# Mutating a nanobody against spore germination protein B3

The target is spore germination protein B3 from Pelotomaculum propionicicum, possibly just one domain of it.

Target sequence: MSIDITRSSTEVEPQYDGDSVWFNVNIDLEGDLLEQQSAENILEREVRKAIEEKIAGEVEEKVGIALEKAQREYGVDVFDFGVAFHQKYPGEWKELKGHWDEVFSNAEVNLTVEAHLRRSGLQGRRTAEK

Starting nanobody (VHH): QVQLQESGGGLVQPGGSLRLSCAASGSVSSITQSGWYRQAPGKQREQVATIRSGGGTNYADSVKGRFTISRDNAKNTVYLQMNSLKPEDTAVYYCNAFKPKGPGINIQSWGQGTQVTVSS

Computed backbone of the complex, before any changes:
Amino acid sequence: MSIDITRSSTEVEPQYDGDSVWFNVNIDLEGDLLEQQSAENILEREVRKAIEEKIAGEVEEKVGIALEKAQREYGVDVFDFGVAFHQKYPGEWKELKGHWDEVFSNAEVNLTVEAHLRRSGLQGRRTAEK
Amino acid sequence: QVQLQESGGGLVQPGGSLRLSCAASGSVSSITQSGWYRQAPGKQREQVATIRSGGGTNYADSVKGRFTISRDNAKNTVYLQMNSLKPEDTAVYYCNAFKPKGPGINIQSWGQGTQVTVSS
Repeated sequence: MSIDITRSSTEVEPQYDGDSVWFNVNIDLEGDLLEQQSAENILEREVRKAIEEKIAGEVEEKVGIALEKAQREYGVDVFDFGVAFHQKYPGEWKELKGHWDEVFSNAEVNLTVEAHLRRSGLQGRRTAEK
Repeated sequence: QVQLQESGGGLVQPGGSLRLSCAASGSVSSITQSGWYRQAPGKQREQVATIRSGGGTNYADSVKGRFTISRDNAKNTVYLQMNSLKPEDTAVYYCNAFKPKGPGINIQSWGQGTQVTVSS
């Protein structure tokens, strides 16, 4: 089955309770189904949902591996979560920025990945997008 | 794995109240956060309320003062008390829960959703 991911967005929502920092990371994927071998079955709501869940699960696994490497192996905020934290908590950032990589490396991450698939042609003709 | 089952939805008049329940089963001792989300037809899913295992809560601005999230650890059930309901609260309400997948990384499980309809 061929999938063309046409749009991806990531939101990073920092949280701070005065003691702990954590992040809610939401990834939304949009794509088109390009494979024709199971067109009738792919039109069914349950089959499309299962494919969406499989794609979301694969991206979740890959993002989880990348997060674990950044937090545990490198110890560096390579994803710039600090930018989102600074925007939401500018006062608290002044106290944490001096050791931000340590804060990032110890933070919990709540990861959410969703995928939404469309049949080719249902949404009109696609043009190149990021 | 964690399985989640919502209940308590229904039809209610404006100004009325409902209490949603989300019963969790499976590996429930590892849950680090639970929450309620909603999705109206043609709209994106939005967060309504969350509760962490330590008790901290968070609410969307649109529901503050009207909705209350709570947890009964003995029953492994999370509740959403919805008061002063408005037509714009009409949606399918989903619960979710986060549990560890790896060190410091939590992933979510979702329930199937329960319909809430507020109309005269």

Residues are numbered sequentially along each chain, not by an antibody scheme. The target site includes a helical face running from Glu60 to Arg72 and strands bearing Gln15, Trp22 and Val109 to Thr112. The nanobody's CDR3 loop forms backbone hydrogen bonds with target Val109 and Leu111, while CDR1 and CDR2 reach target Asn110 and Trp22, respectively.

Every structure here, and every gain, loss or lack of change, is computed rather than measured. Each round mutates the template, meaning the best nanobody so far.

## 1. What does T32Q/G56T do?

Neither Thr32 in CDR1 nor Gly56 in CDR2 is in steady contact with the target. With both mutated, predicted affinity rises sharply, and this design becomes the template.

Thr56 hydrogen-bonds to target Asp17 and rests against Trp22, while Gln32 only grazes target Glu108. Binder Lys101 loses its salt bridge to target Glu61. Threonine's hydroxyl and methyl suit an acid beside an aromatic ring, though neither mutation is tested alone.

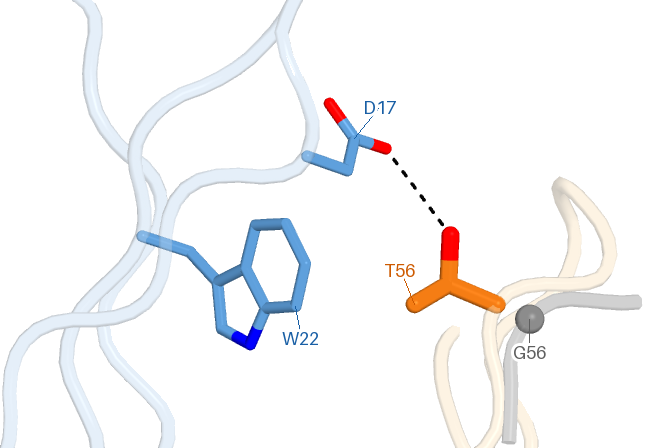
G56T beside target Asp17 and Trp22, with the old side chain gray, the new one orange and target residues blue. Here and below, any dashes link polar atoms that lie close in one sampled model; the text follows the consensus of the predictions, so the two can differ.

## 2. How does F98V/K101N fare?

In CDR3, Phe98 lies against target Asn110, and Lys101 brushes target Glu60. The pair is computed to be unfavorable and is set aside.

Val98 finds no steady partner, and Asn101 only skims the helix. The nanobody shifts, losing contacts that include binder Gln33's hydrogen bond to target Asn110. Valine may be too short to stand in for the ring, although K101N could contribute.

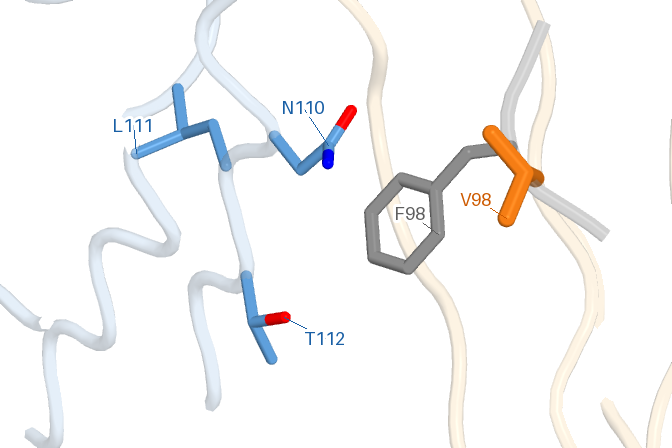
F98V with target Asn110, Leu111 and Thr112.

## 3. What follows from N58G/F98D?

Asn58 in CDR2 lightly touches target Gln15, and Phe98 leans on target Asn110. The modelled interface deteriorates, so the template stays.

Neither new residue holds a contact. The binder moves, separating its Gln33 from target Asn110 and its Arg52 from target Trp22. A short, charged aspartate is plausibly a poor substitute for a broad nonpolar surface, and glycine may also loosen CDR2.

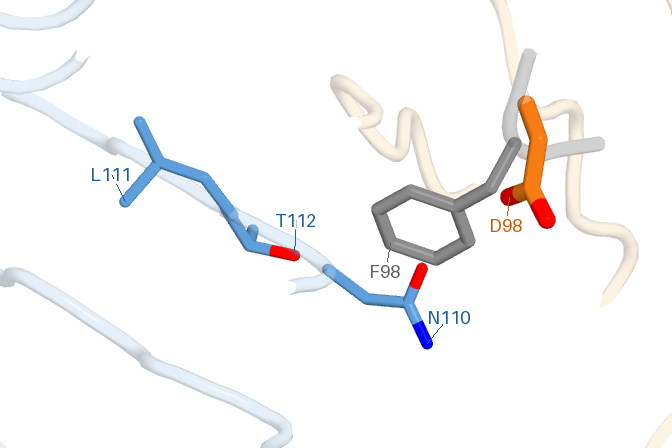
F98D with target Asn110, Leu111 and Thr112.

## 4. What happens with Q33M/I107L?

Gln33 in CDR1 hydrogen-bonds to target Asn110, and Ile107 in CDR3 sits against target Glu60. The mutations are predicted to be severely damaging and are dropped.

The variant cannot be placed reliably on the target, so contacts offer no explanation. Methionine lacks glutamine's hydrogen-bonding amide, and leucine branches differently from isoleucine. Either could matter.

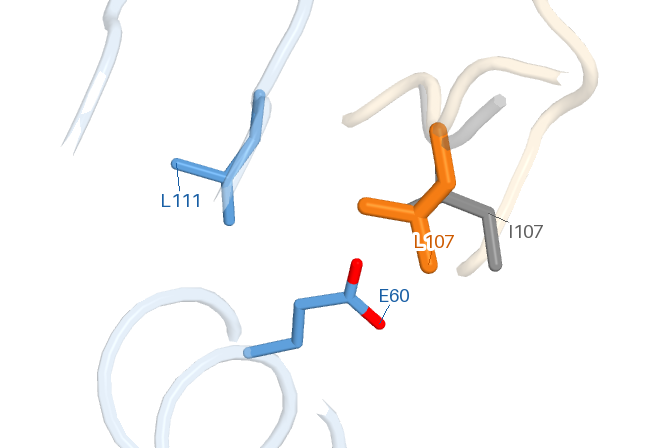
I107L with target Glu60 and Leu111.

## 5. What is the effect of I107K?

This mutation puts a positive charge where binder Ile107 meets the acidic target Glu60. Predicted affinity falls, and isoleucine stays.

Lys107 keeps the packing and adds a salt bridge to target Glu60, so the contacts do not explain the decline. Perhaps the ion pair fails to repay the cost of shedding water, or the beta-branched isoleucine better supports an extended backbone.

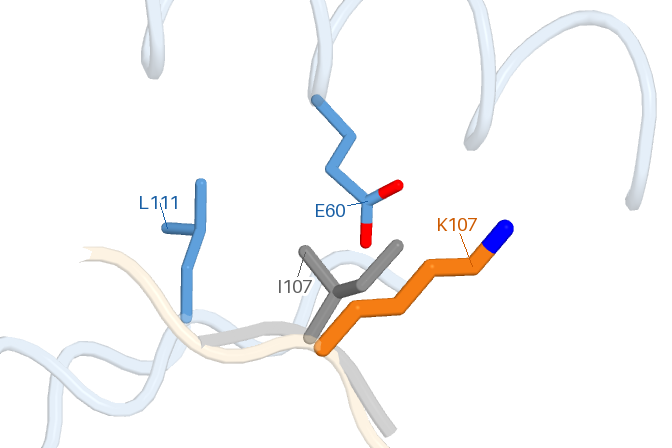
I107K with target Glu60 and Leu111.

## 6. Does T57I/F98M make a difference?

Thr57 in CDR2 has no steady target partner, whereas Phe98 contacts target Asn110. The pair is predicted to be tolerated, without a gain, and the template is unchanged.

Ile57 likewise stays out of contact, and Met98 preserves the packing on target Asn110. The binder shifts, trading some contacts on the strands for others on the helix. Long, flexible methionine may cover much of what phenylalanine covers.

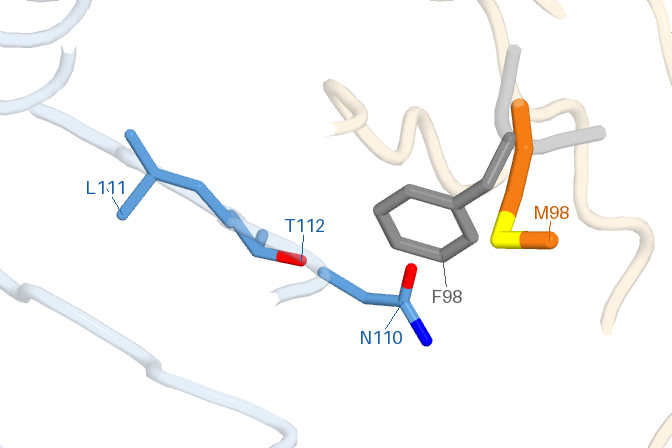
F98M with target Asn110, Leu111 and Thr112.

## 7. What does F98W bring?

Binder Phe98, lying against target Asn110, gives way to a larger aromatic residue. The variant underperforms in silico by a wide margin and is discarded.

Trp98 still meets target Asn110, but binder Gln33 loses its hydrogen bond there. The double ring may crowd this spot. That bond also vanishes in the tolerated round 6, so its loss is unlikely to be the whole reason.

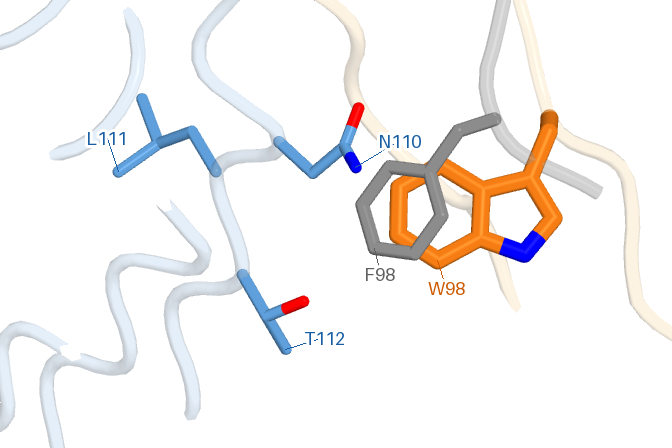
F98W with target Asn110, Leu111 and Thr112.

## 8. How does Q32N/G104E compare with the template?

Gln32 grazes target Glu108, and Gly104 in CDR3 bonds backbone to backbone with target Val109. The combination is computed to be unfavorable and is not kept.

Asn32 remains peripheral. Glu104 retains the backbone bond, lies against target Gln71 and Asn106, and forms a salt bridge with target Arg72. These added contacts leave the decline unexplained, though partly burying a charge near target Glu108 could be costly.

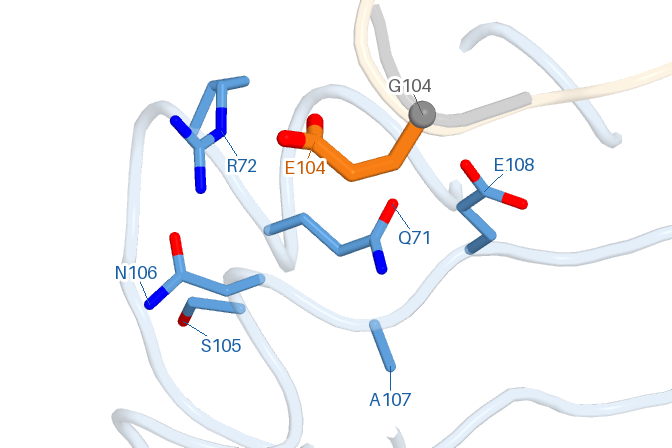
G104E with target Gln71, Arg72 and Ser105 through Glu108.

## 9. What comes of I105V/I107T?

In CDR3, Ile105 rests on target Leu67 and Ile107 on target Glu60. Predicted affinity falls, so both isoleucines remain.

Val105 reaches target Leu67 and Leu111, and Thr107 still meets target Glu60. No lost partner accounts for the result. Both replacements are smaller and threonine is more polar, so the loop may bury less hydrophobic surface between helix and strand.

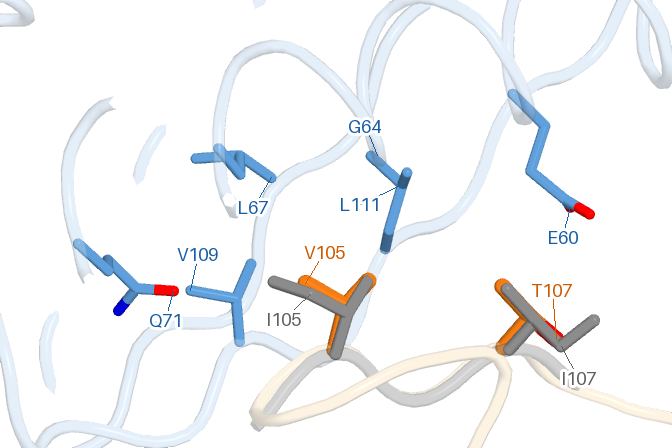
I105V/I107T with target residues including Glu60, Leu67 and Leu111.

## 10. What happens with R52P?

Arg52 in CDR2 lies against target Trp22. With proline in its place, the modelled interface deteriorates greatly, and the mutation is rejected.

Pro52 makes no steady target contact. Arginine's long chain and flat, charged tip suit an indole ring, which proline probably cannot reach. Because round 6 loses this packing without a penalty, proline may also be distorting the CDR2 backbone.

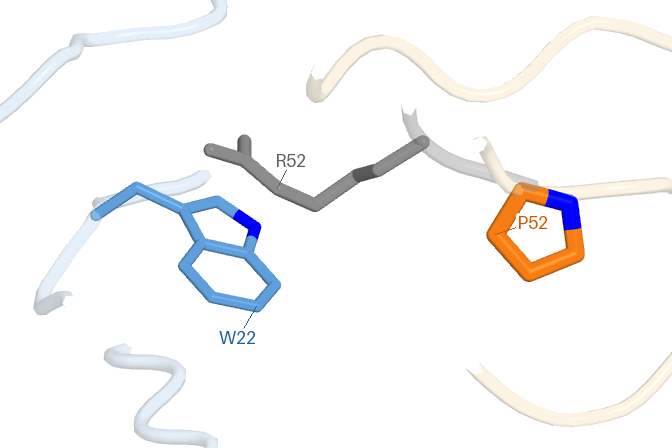
R52P with target Trp22.

## 11. How does Q33S/P103W fare?

Gln33 hydrogen-bonds to target Asn110. Pro103 in CDR3 touches target Arg72 and bonds to it through the backbone. The pair is computed to be strongly unfavorable, leaving the template as it is.

Ser33 scarcely reaches target Asn110, and Trp103 contacts target Arg72 without the hydrogen bond. Serine is probably too short, and proline may be needed to shape the loop, but the effects cannot be separated.

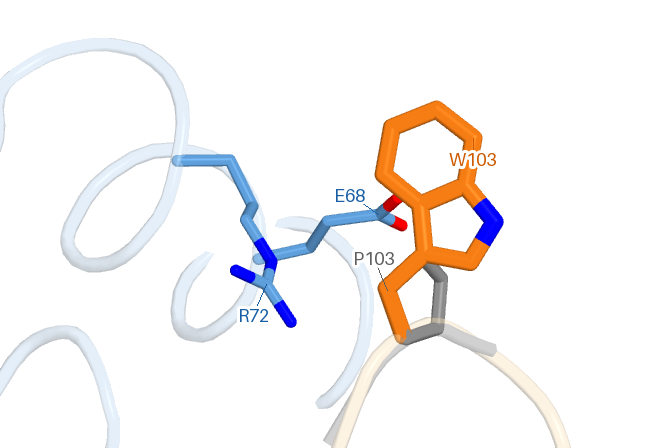
P103W with target Glu68 and Arg72.

## 12. What does Q32T/Q33E do?

In CDR1, Gln32 brushes target Glu108, while Gln33 bonds to target Asn110. Predicted affinity holds about level, and the template is retained.

Glu33 keeps the hydrogen bond, and Thr32 just touches target Asn110. Glutamate matches glutamine's reach and can also accept a hydrogen bond, which likely suffices. The uneventful return to Thr32 hints that G56T matters more in round 1, without proving it.

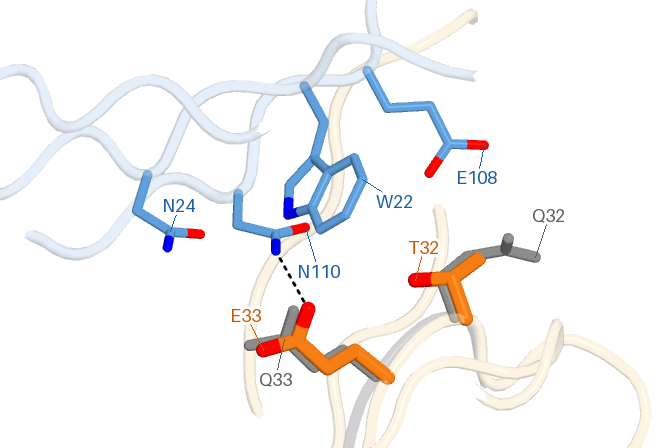
Q32T/Q33E with target Trp22, Asn24, Glu108 and Asn110.

## 13. What follows from G104L/Q108A?

In CDR3, Gly104 offers target Val109 a backbone bond, and Gln108 both touches and hydrogen-bonds to target Thr112. The variant outperforms the template in silico and replaces it.

Leu104 keeps the backbone bond and settles against target Gln71, Asn106, Ala107 and Glu108. Binder Ala108 merely grazes target Leu111. Elsewhere, binder Gln33 bonds to target Asn24, and binder Arg45 and Arg52 form salt bridges with target Glu114 and Glu108, respectively. Uncharged packing by leucine may help, but Q108A could share the credit.

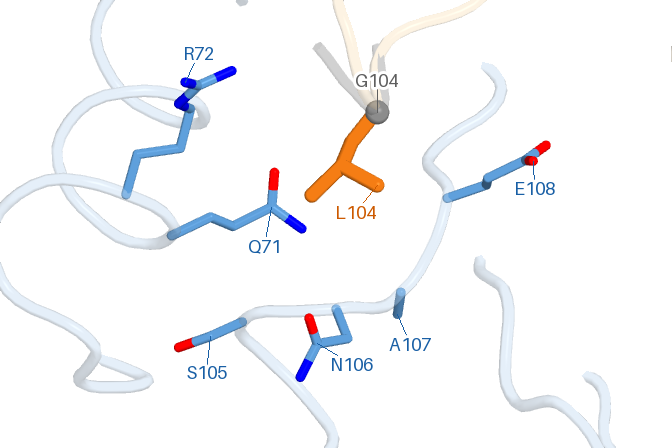
G104L with target Gln71, Arg72 and Ser105 through Glu108.

## 14. What is the effect of G102L?

Gly102 in CDR3 has no steady contact with the target. Leucine here is predicted to be advantageous and joins the template.

Leu102 lies across target Gly64, Ile65 and Glu68, and binder Pro103 now meets that glutamate too. Since target Gly64 has no side chain, it probably leaves a shallow hollow on the helix that leucine can fill.

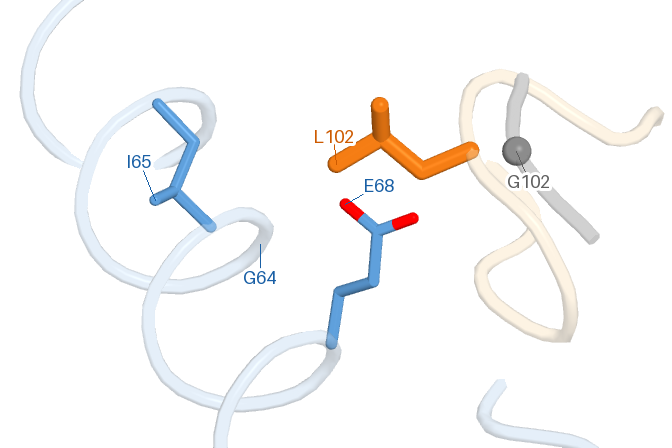
G102L with target Gly64, Ile65 and Glu68.

## 15. Does L104V/I105L make a difference?

Binder Leu104 covers target Gln71 and Asn106 through Glu108 and bonds to the backbone of target Val109. Binder Ile105 contacts target Leu67 and Val109. Predicted affinity falls steeply, and the template stands.

No dependable binding arrangement emerges, so the cause is uncertain. Both replacements are hydrophobic but alter the branching, suggesting that shape matters where CDR3 pairs with the target strand.

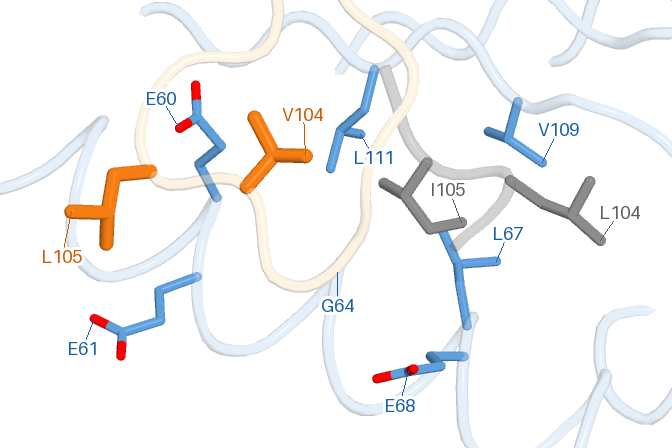
L104V/I105L laid onto the earlier design's pose, with target residues including Leu67, Val109 and Leu111.

## 16. What comes of N58V/L104G?

Binder Asn58 now hydrogen-bonds to target Gln15, and Leu104 covers the patch beside target Gln71. The pair is computed to be roughly neutral and is not adopted.

Val58 rests against target Gln15, and Gly104 keeps only its backbone bond. Binder Thr56 gains packing on target Asp17, while Pro103 loses its packing on the helix. Gains in CDR2 may offset losses in CDR3, or Leu104 may contribute less than its contacts suggest.

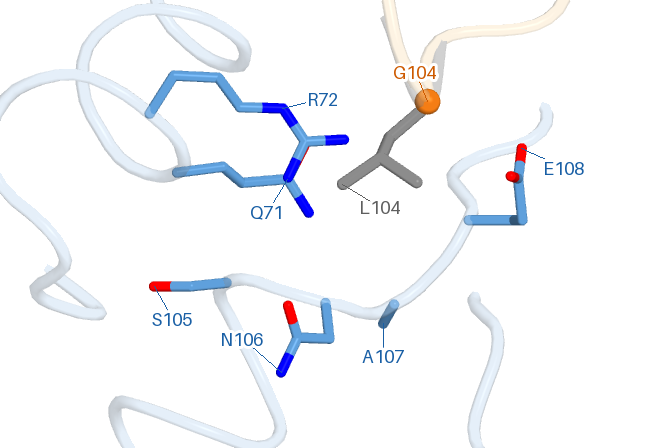
L104G with target Gln71, Arg72 and Ser105 through Glu108.

## 17. What does F98T bring?

Binder Phe98, resting on target Asn110, becomes a small polar residue. This is predicted to be highly damaging, and phenylalanine stays.

Thr98 both touches and hydrogen-bonds to target Asn110, and binder Trp110 gains contact with target Thr112, so the contacts do not explain the drop. The phenyl ring's bulk may support the surrounding loops in a way that a hydrogen bond cannot replace.

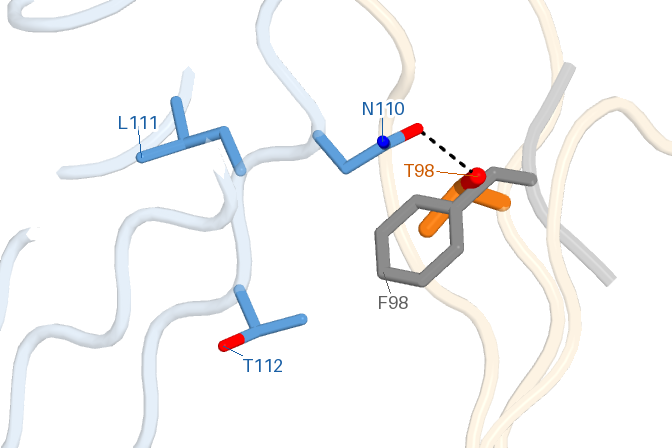
F98T with target Asn110, Leu111 and Thr112.

## Which design comes out best?

The design from round 14, carrying T32Q/G56T/G102L/G104L/Q108A, far outperforms the starting nanobody in silico, and its interface is modelled with confidence.

Final sequence: QVQLQESGGGLVQPGGSLRLSCAASGSVSSIQQSGWYRQAPGKQREQVATIRSGGTTNYADSVKGRFTISRDNAKNTVYLQMNSLKPEDTAVYYCNAFKPKLPLINIASWGQGTQVTVSS

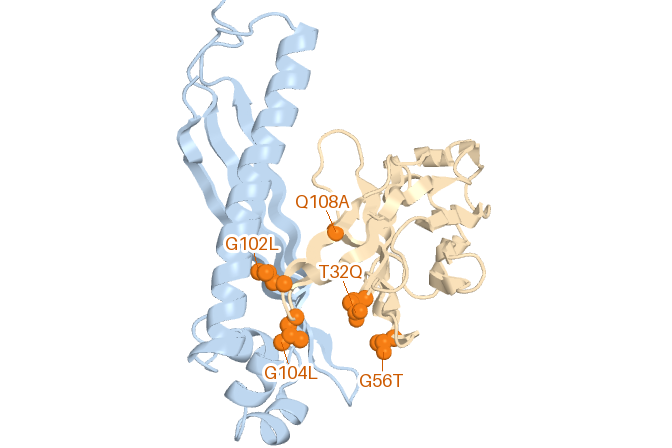
The whole final complex, with the target pale blue, the binder pale orange and side chains that differ from the start as orange spheres.

## What does this target want from a binder?

The predictions favor a CDR3 whose residues 104 and 106 pair through their backbones with target Val109 and Leu111. Binder Asn106, never mutated, also hydrogen-bonds to target Glu108 and Asn110. Nonpolar side chains surround this pairing: Leu102 over target Gly64, Pro103 against target Glu68 and Arg72, Ile105 on target Leu67, and Ile107 on target Glu60 and Leu111. Leu102 is the only gain isolated by a single mutation, and the case for Leu104 is less certain.

Near target Asn110, the models prefer phenylalanine, or perhaps methionine, at binder position 98, with glutamine or glutamate at 33. In CDR2 they favor Arg52 and Thr56 against target Trp22, with the threonine also bonding to target Asp17.

They argue against proline at binder position 52, small residues or tryptophan at 98, and lysine at 107. Paired mutations also cast doubt on shortening binder Gln33, replacing Pro103, placing glutamate at 104 or reshaping Ile105 and Ile107. An added salt bridge or hydrogen bond does not reliably raise predicted affinity here, especially when it costs a well-fitting nonpolar side chain.